The target is the L-lactate utilization operon repressor of Enterobacteriaceae: MLANDYDPRLIAAMSEVRNLVEPAIARWAAERATSNDLARIESALNDMVANNQHRDAFNEADIRYHEAVLESVHNPVLQQLSIAISSLQRAVFERTWMGDEANMPRTLQEHKALYDAIRHQDSAAAEQAALTMIASSTKRLKDIT

The starting design is a 63-residue minibinder: SLEETLDRLFRIHRELQPPDSRPGRVAQRLRDIFEESDSPEEKQVAIDFLALLVAHALEEAAR

Modelled complex:
Amino acid sequence: MLANDYDPRLIAAMSEVRNLVEPAIARWAAERATSNDLARIESALNDMVANNQHRDAFNEADIRYHEAVLESVHNPVLQQLSIAISSLQRAVFERTWMGDEANMPRTLQEHKALYDAIRHQDSAAAEQAALTMIASSTKRLKDIT
Amino acid sequence: SLEETLDRLFRIHRELQPPDSRPGRVAQRLRDIFEESDSPEEKQVAIDFLALLVAHALEEAAR
């Protein structure tokens, strides 16, 4: 089943769960990321920058970015759930792409800020970067509904 | 079974989070959607996201 075929109530609940846990994921990634984890996050971020005008390639890089951050937490339960989280992101991305084009510089800066916080092992900055990303995402969804 | 797994996760979450908290309300919505759905795929997604809430609640409790 494609994520965009799910019950809209399920999509909404999935999004709320992600918003509840994302600041903690960022904080834990800053505490636990290895050099290999950082390389994977950076590679995905570079691909987002390189593909900022290519809808599908940008989306796949964005998904890889968030998967790499999640995997940097090194929590086996969260790692097993990464496929379900990626499915949510694909569904949300399809609904918000035009907003992403308009907000591309901010989106890229927000992802860079989170990466920089993780790289510097600054858990408070990582948490704040995730809160900023959530606020931007929430605003985009309200603007198109 | 999917039902047994959901029941265990929901009970654990209720031990960690008040039912009227924001996470508690989302957990309840996931359970309701699980019970109302005829789709095994949607049921598994509800379980996966409830497990994510439990993992989050456990990590927060350990801080």

The site is mostly helical. Target Leu10, Ala13, Met14, Val17, Leu20, Val21, Leu81 and Ile85 form a hydrophobic surface, with Tyr6, Asp7 and Arg9 at one end, Glu16 alongside, and Arg27, Trp28, Arg32 and Asn75 at the other. The binder covers it with its second and third helices.

All structures and outcomes here are computed, not measured. Each variant adds one mutation to the reference, meaning the best binder design so far.

Tyrosine in place of Ile33, in helix 2, scores below the starting design. Isoleucine rests against target Arg9 and Leu10. Tyrosine keeps both, reaches target Ala13 and hydrogen-bonds to the Arg9 backbone. Added contacts need not mean a better fit, and the ring may be too bulky here.

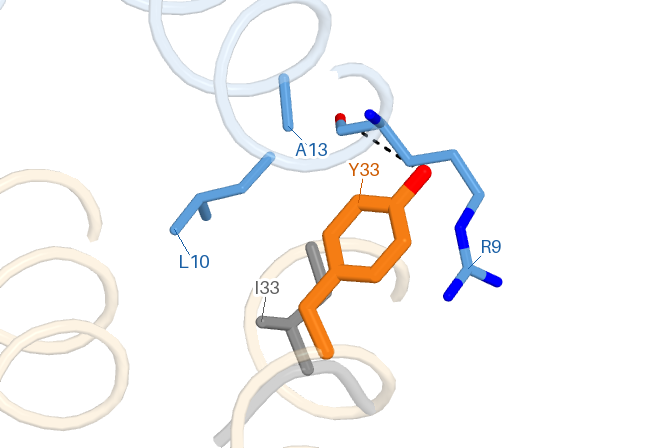
Tyrosine (orange) in place of Ile33 (gray), with target Arg9, Leu10 and Ala13 in blue. Throughout, dashed lines are the polar contacts of just the one model drawn; some don't hold up in repeat predictions, and the text doesn't count them.

Glutamine in place of Leu58, in helix 3, ranks higher and becomes the reference. Neither side chain has a lasting contact with the target, but binder His56 and Glu60 now both meet target Trp28. The benefit may be indirect, perhaps through a small change in how the helix sits.

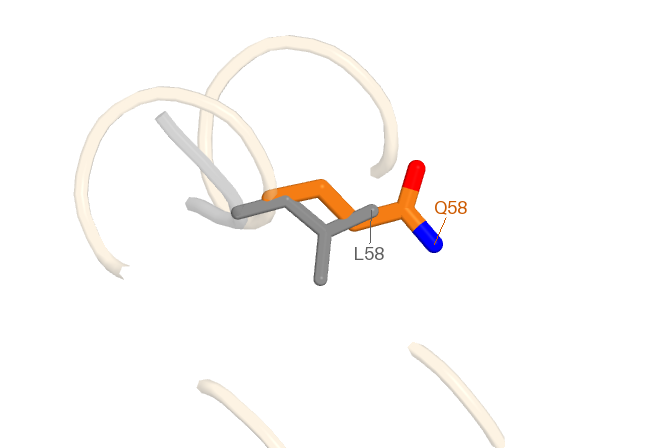
Glutamine in place of Leu58, with no target residue near enough to show.

With valine in place of His56, in helix 3, predicted affinity is higher, and the mutation is carried forward. Both residues touch target Val21 and Trp28, while binder Arg63 loses its contact with target Arg27. A compact, nonpolar side chain probably suits these hydrophobic partners better than the polar imidazole does.

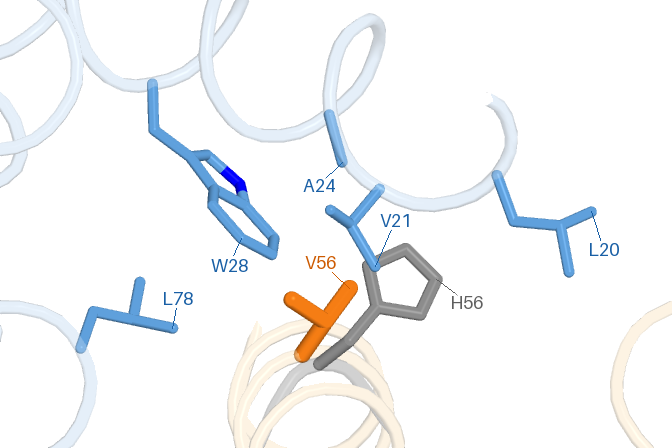
Valine in place of His56, near target Leu20, Val21, Ala24, Trp28 and Leu78.

Leucine in place of Ile33 scores level with the reference, so isoleucine stays. The two isomers lie against the same target residues, Arg9 and Leu10. The position seems to accept an aliphatic side chain of this size with either branching pattern.

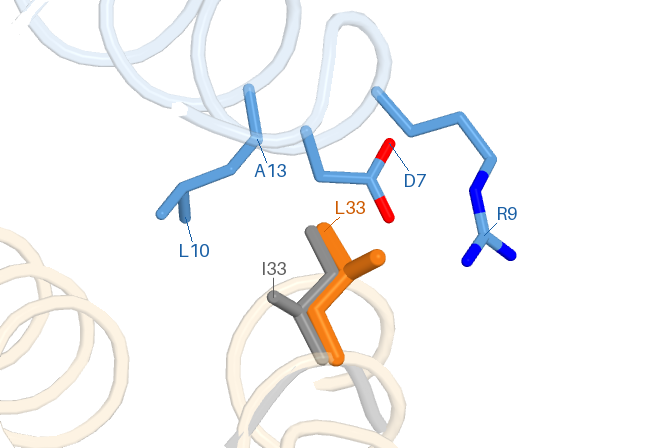
Leucine in place of Ile33, beside target Asp7, Arg9, Leu10 and Ala13.

Arginine in place of Glu42, early in helix 3, leaves predicted affinity about the same and is not kept. Glutamate touches target Tyr6 and Leu10 and hydrogen-bonds to the backbone of Asp7. Arginine keeps Leu10 and forms a salt bridge with Asp7, but gives up the backbone bond, and both it and binder Val45 lose Tyr6. These changes may roughly cancel.

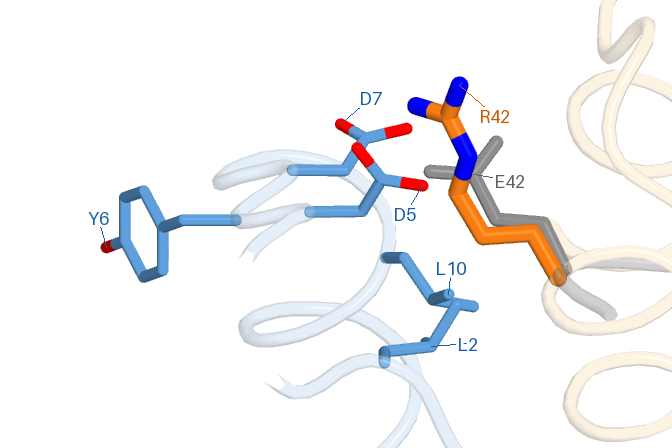
Arginine in place of Glu42, with target Tyr6, Asp7 and Leu10 among its neighbors.

Glutamine in place of Glu35, in helix 2, makes no appreciable difference to the ranking, and the reference stands. Neither residue engages the target steadily, which is consistent with this charge mattering little to the interface.

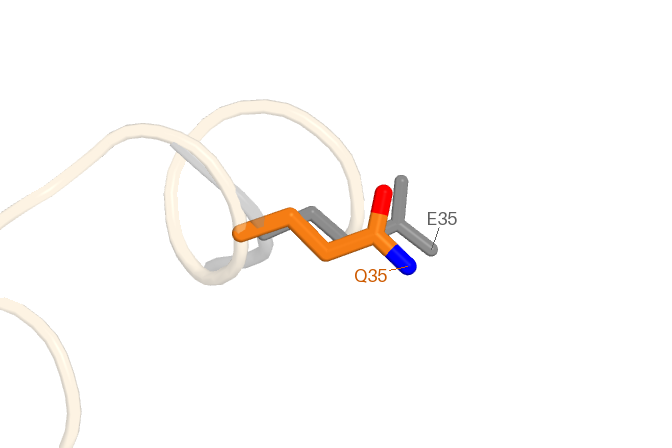
Glutamine in place of Glu35, too far from the target for any of its residues to appear.

Alanine in place of Val45, in helix 3, is favored by the calculation and joins Gln58 and Val56 in the reference. Valine contacts target Tyr6, Leu10 and Met14, whereas alanine retains Tyr6 and Met14. Space may be tight here, so that a methyl group lets the helix settle more comfortably.

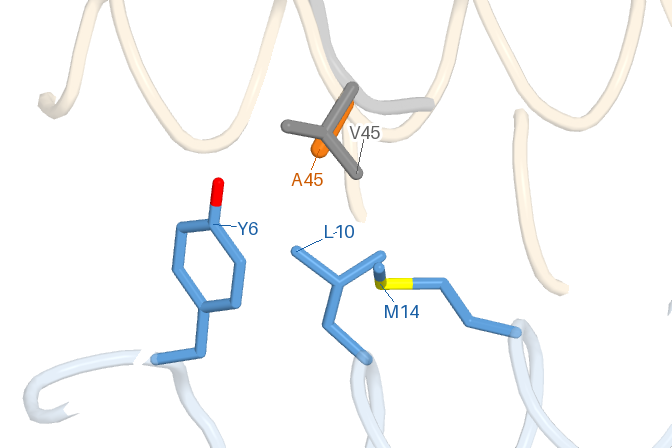
Alanine in place of Val45, facing target Tyr6, Leu10 and Met14.

The variant with valine in place of Glu42 is expected to be a weaker binder and is set aside. Valine keeps target Leu10 but loses Tyr6 and the bond to the Asp7 backbone. Binder Ala45 also trades target Tyr6 and Met14 for Leu10. A nonpolar side chain may be a poor neighbor for the polar groups of this target loop.

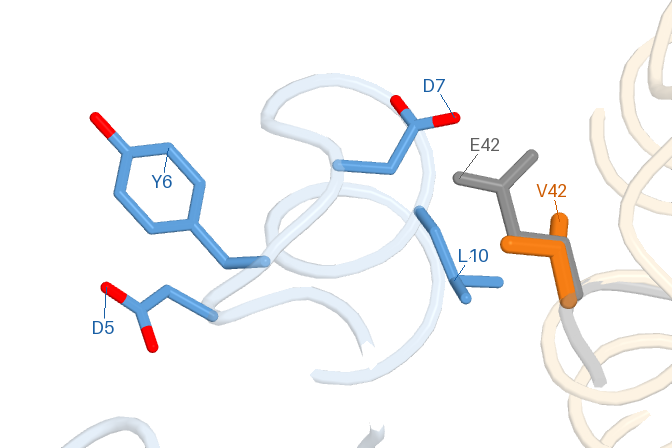
Valine in place of Glu42, near target Asp5, Tyr6, Asp7 and Leu10.

Valine in place of Glu59, late in helix 3, ranks lower than the reference. Glutamate lies against target Trp28, forms a salt bridge with Arg32 and hydrogen-bonds to Asn75. Valine preserves only the Trp28 contact, so the missing carboxylate is the likely cause. Farther away, binder Arg29 loses target Glu16, and binder Ala45 loses target Met14.

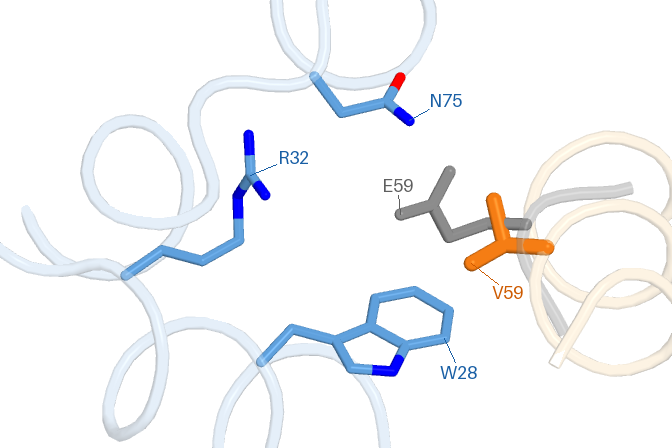
Valine in place of Glu59, with target Trp28, Arg32 and Asn75.

Alanine in place of Leu30, in helix 2, scores far below the reference. Leucine reaches target Ala13, while alanine finds no steady partner. Binder Arg22 also loses its salt bridge to target Glu16, binder Ile33 leaves target Arg9, and binder Ala45 exchanges target Tyr6 for Leu10. Leucine plausibly fills the space over the small Ala13 and thereby seats the whole helix.

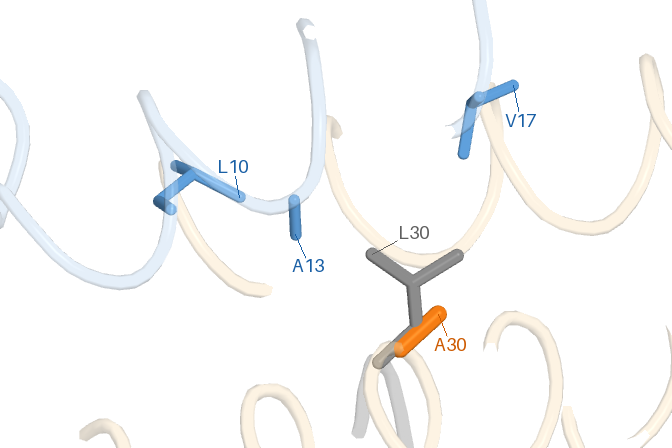
Alanine in place of Leu30, opposite target Leu10, Ala13 and Val17.

Aspartate in place of Glu59 is disfavored by the calculation, so glutamate remains. Aspartate still touches target Trp28 but bonds to neither Arg32 nor Asn75, and binder Ala51 and Ala55 lose target Leu81 and Val77, respectively. The charge is unchanged, which suggests that a side chain one methylene shorter cannot reach its partners.

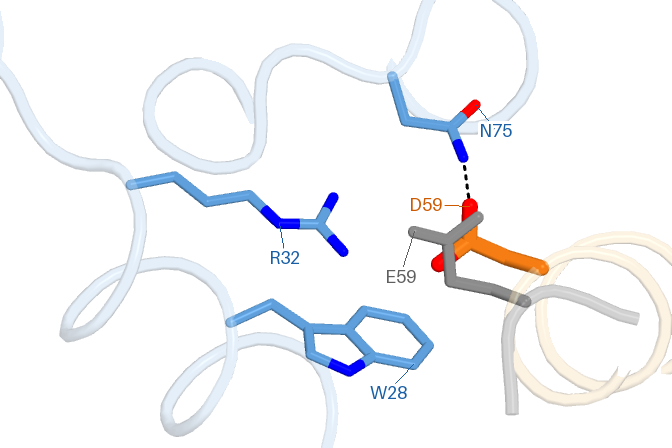
Aspartate in place of Glu59, beside target Trp28, Arg32 and Asn75.

With alanine in place of Glu60, in helix 3, predicted affinity is essentially unchanged, and the reference is retained. The salt bridge to target Arg27 disappears while the contact with target Trp28 survives. This ion pair appears dispensable, perhaps because water competes for both charges.

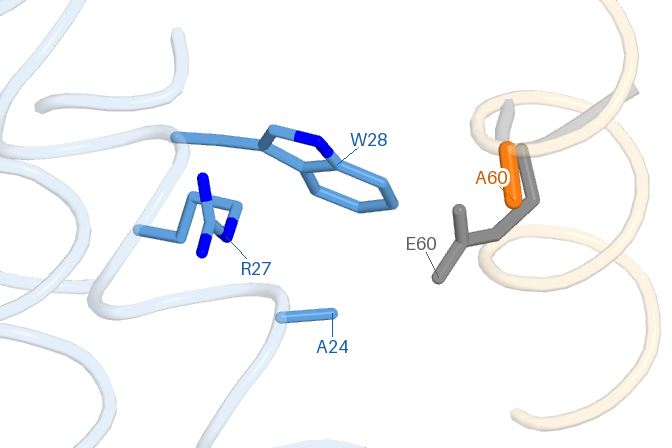
Alanine in place of Glu60, near target Ala24, Arg27 and Trp28.

Glutamate in place of Arg29, in helix 2, ranks alongside the reference and is not adopted. Arginine pairs with target Glu16, and glutamate pairs with target Arg9 instead. The target offers both charges nearby, so one salt bridge seems to stand in for the other.

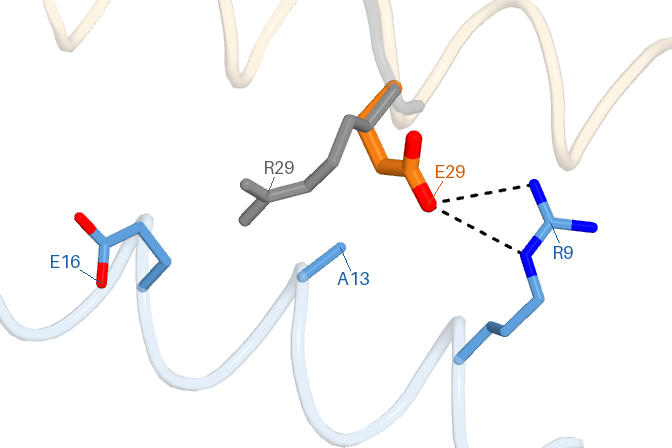
Glutamate in place of Arg29, with target Arg9, Ala13 and Glu16.

The calculation shows no clear preference for valine in place of Ala55, in helix 3, and alanine stays. Either residue sits against target Val77 and Leu78. There appears to be room for the extra methyl groups, but they find no new partner.

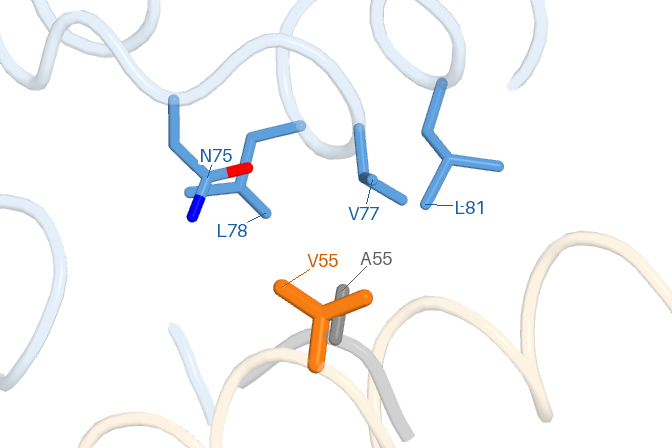
Valine in place of Ala55, next to target Asn75, Val77, Leu78 and Leu81.

Valine in place of Phe49, midway along helix 3, scores about the same as the reference and does not replace it. Phenylalanine spans target Met14, Val17, Ala84, Ile85 and Leu88, while valine reaches only Met14 and Val17. Elsewhere, binder Ala45 and Val56 pick up target Leu88 and Ile25, but other packing is lost, including that of binder Leu52 on target Leu81. The contacts do not explain why removing the ring costs so little.

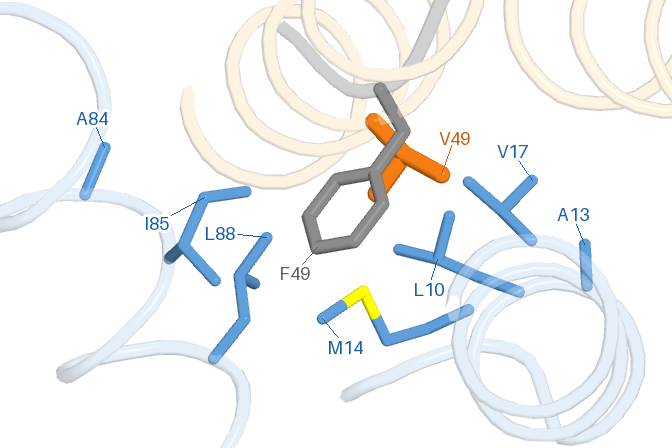
Valine in place of Phe49, with target residues including Met14, Val17, Ala84, Ile85 and Leu88.

For phenylalanine in place of Glu42, predicted affinity is lower, and the mutation is dropped. The ring touches target Tyr6, Asp7 and Leu10 but cannot make glutamate's backbone hydrogen bond. Binder Ala45 loses target Tyr6 and Met14, as it does with valine at 42. Binder Arg29 also loses its salt bridge, while binder Arg63 gains one with target Glu31. A hydrophobic residue at 42 may unsettle the neighboring packing.

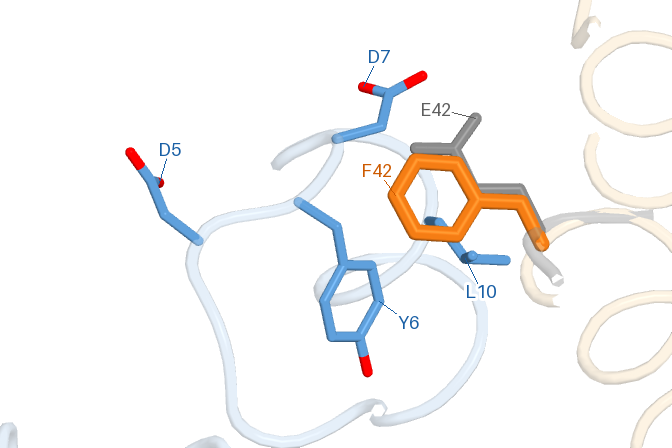
Phenylalanine in place of Glu42, beside target Asp5, Tyr6, Asp7 and Leu10.

Asparagine in place of Glu42 ranks on a par with the reference, which is kept. Asparagine touches only target Leu10, and binder Arg63 gains contacts with target Trp28 and Glu31. The bond to the target Asp7 backbone therefore looks inessential. Polarity fits the pattern better, since arginine and asparagine are tolerated where valine and phenylalanine are disfavored.

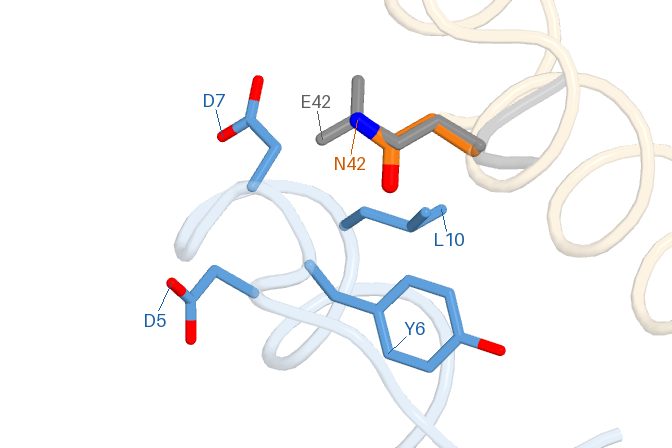
Asparagine in place of Glu42, with target Asp5, Tyr6, Asp7 and Leu10.

The best design overall carries alanine in place of Val45, valine in place of His56 and glutamine in place of Leu58. It ranks far above the start, and its interface is predicted with confidence.

Its sequence is: SLEETLDRLFRIHRELQPPDSRPGRVAQRLRDIFEESDSPEEKQAAIDFLALLVAVAQEEAAR

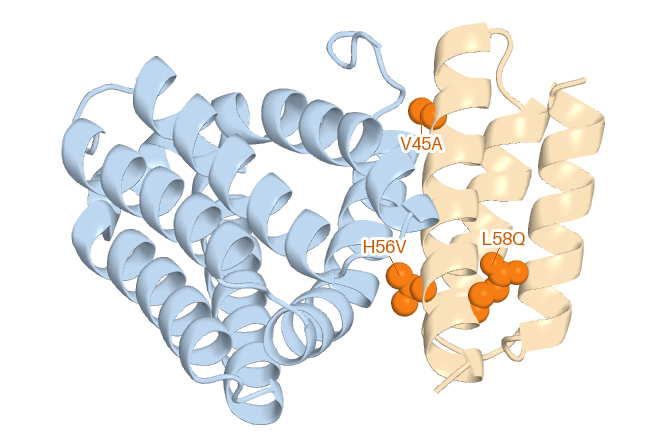
The final complex, with the target in pale blue, the binder in pale orange and the mutated side chains Ala45, Val56 and Gln58 as orange spheres.

The predictions favor a binder that covers the target's hydrophobic surface with well-sized nonpolar side chains. The clearest supports are binder Leu30, over target Ala13, and binder Glu59, whose carboxylate reaches target Arg32 and Asn75. They also favor a small residue at binder position 45, a compact hydrophobic one at 56, isoleucine or leucine at 33, a polar residue at 42, and glutamine over leucine at 58. Binder Val26, Leu52 and Leu53 also cover the surface, although no variant tests them.

Binder positions 29, 35, 49, 55 and 60 each tolerate the one substitution tried. On these predictions, the changes to avoid are tyrosine at 33, hydrophobic residues at 42, shorter side chains at 59 even when acidic, and above all cutting Leu30 back to alanine.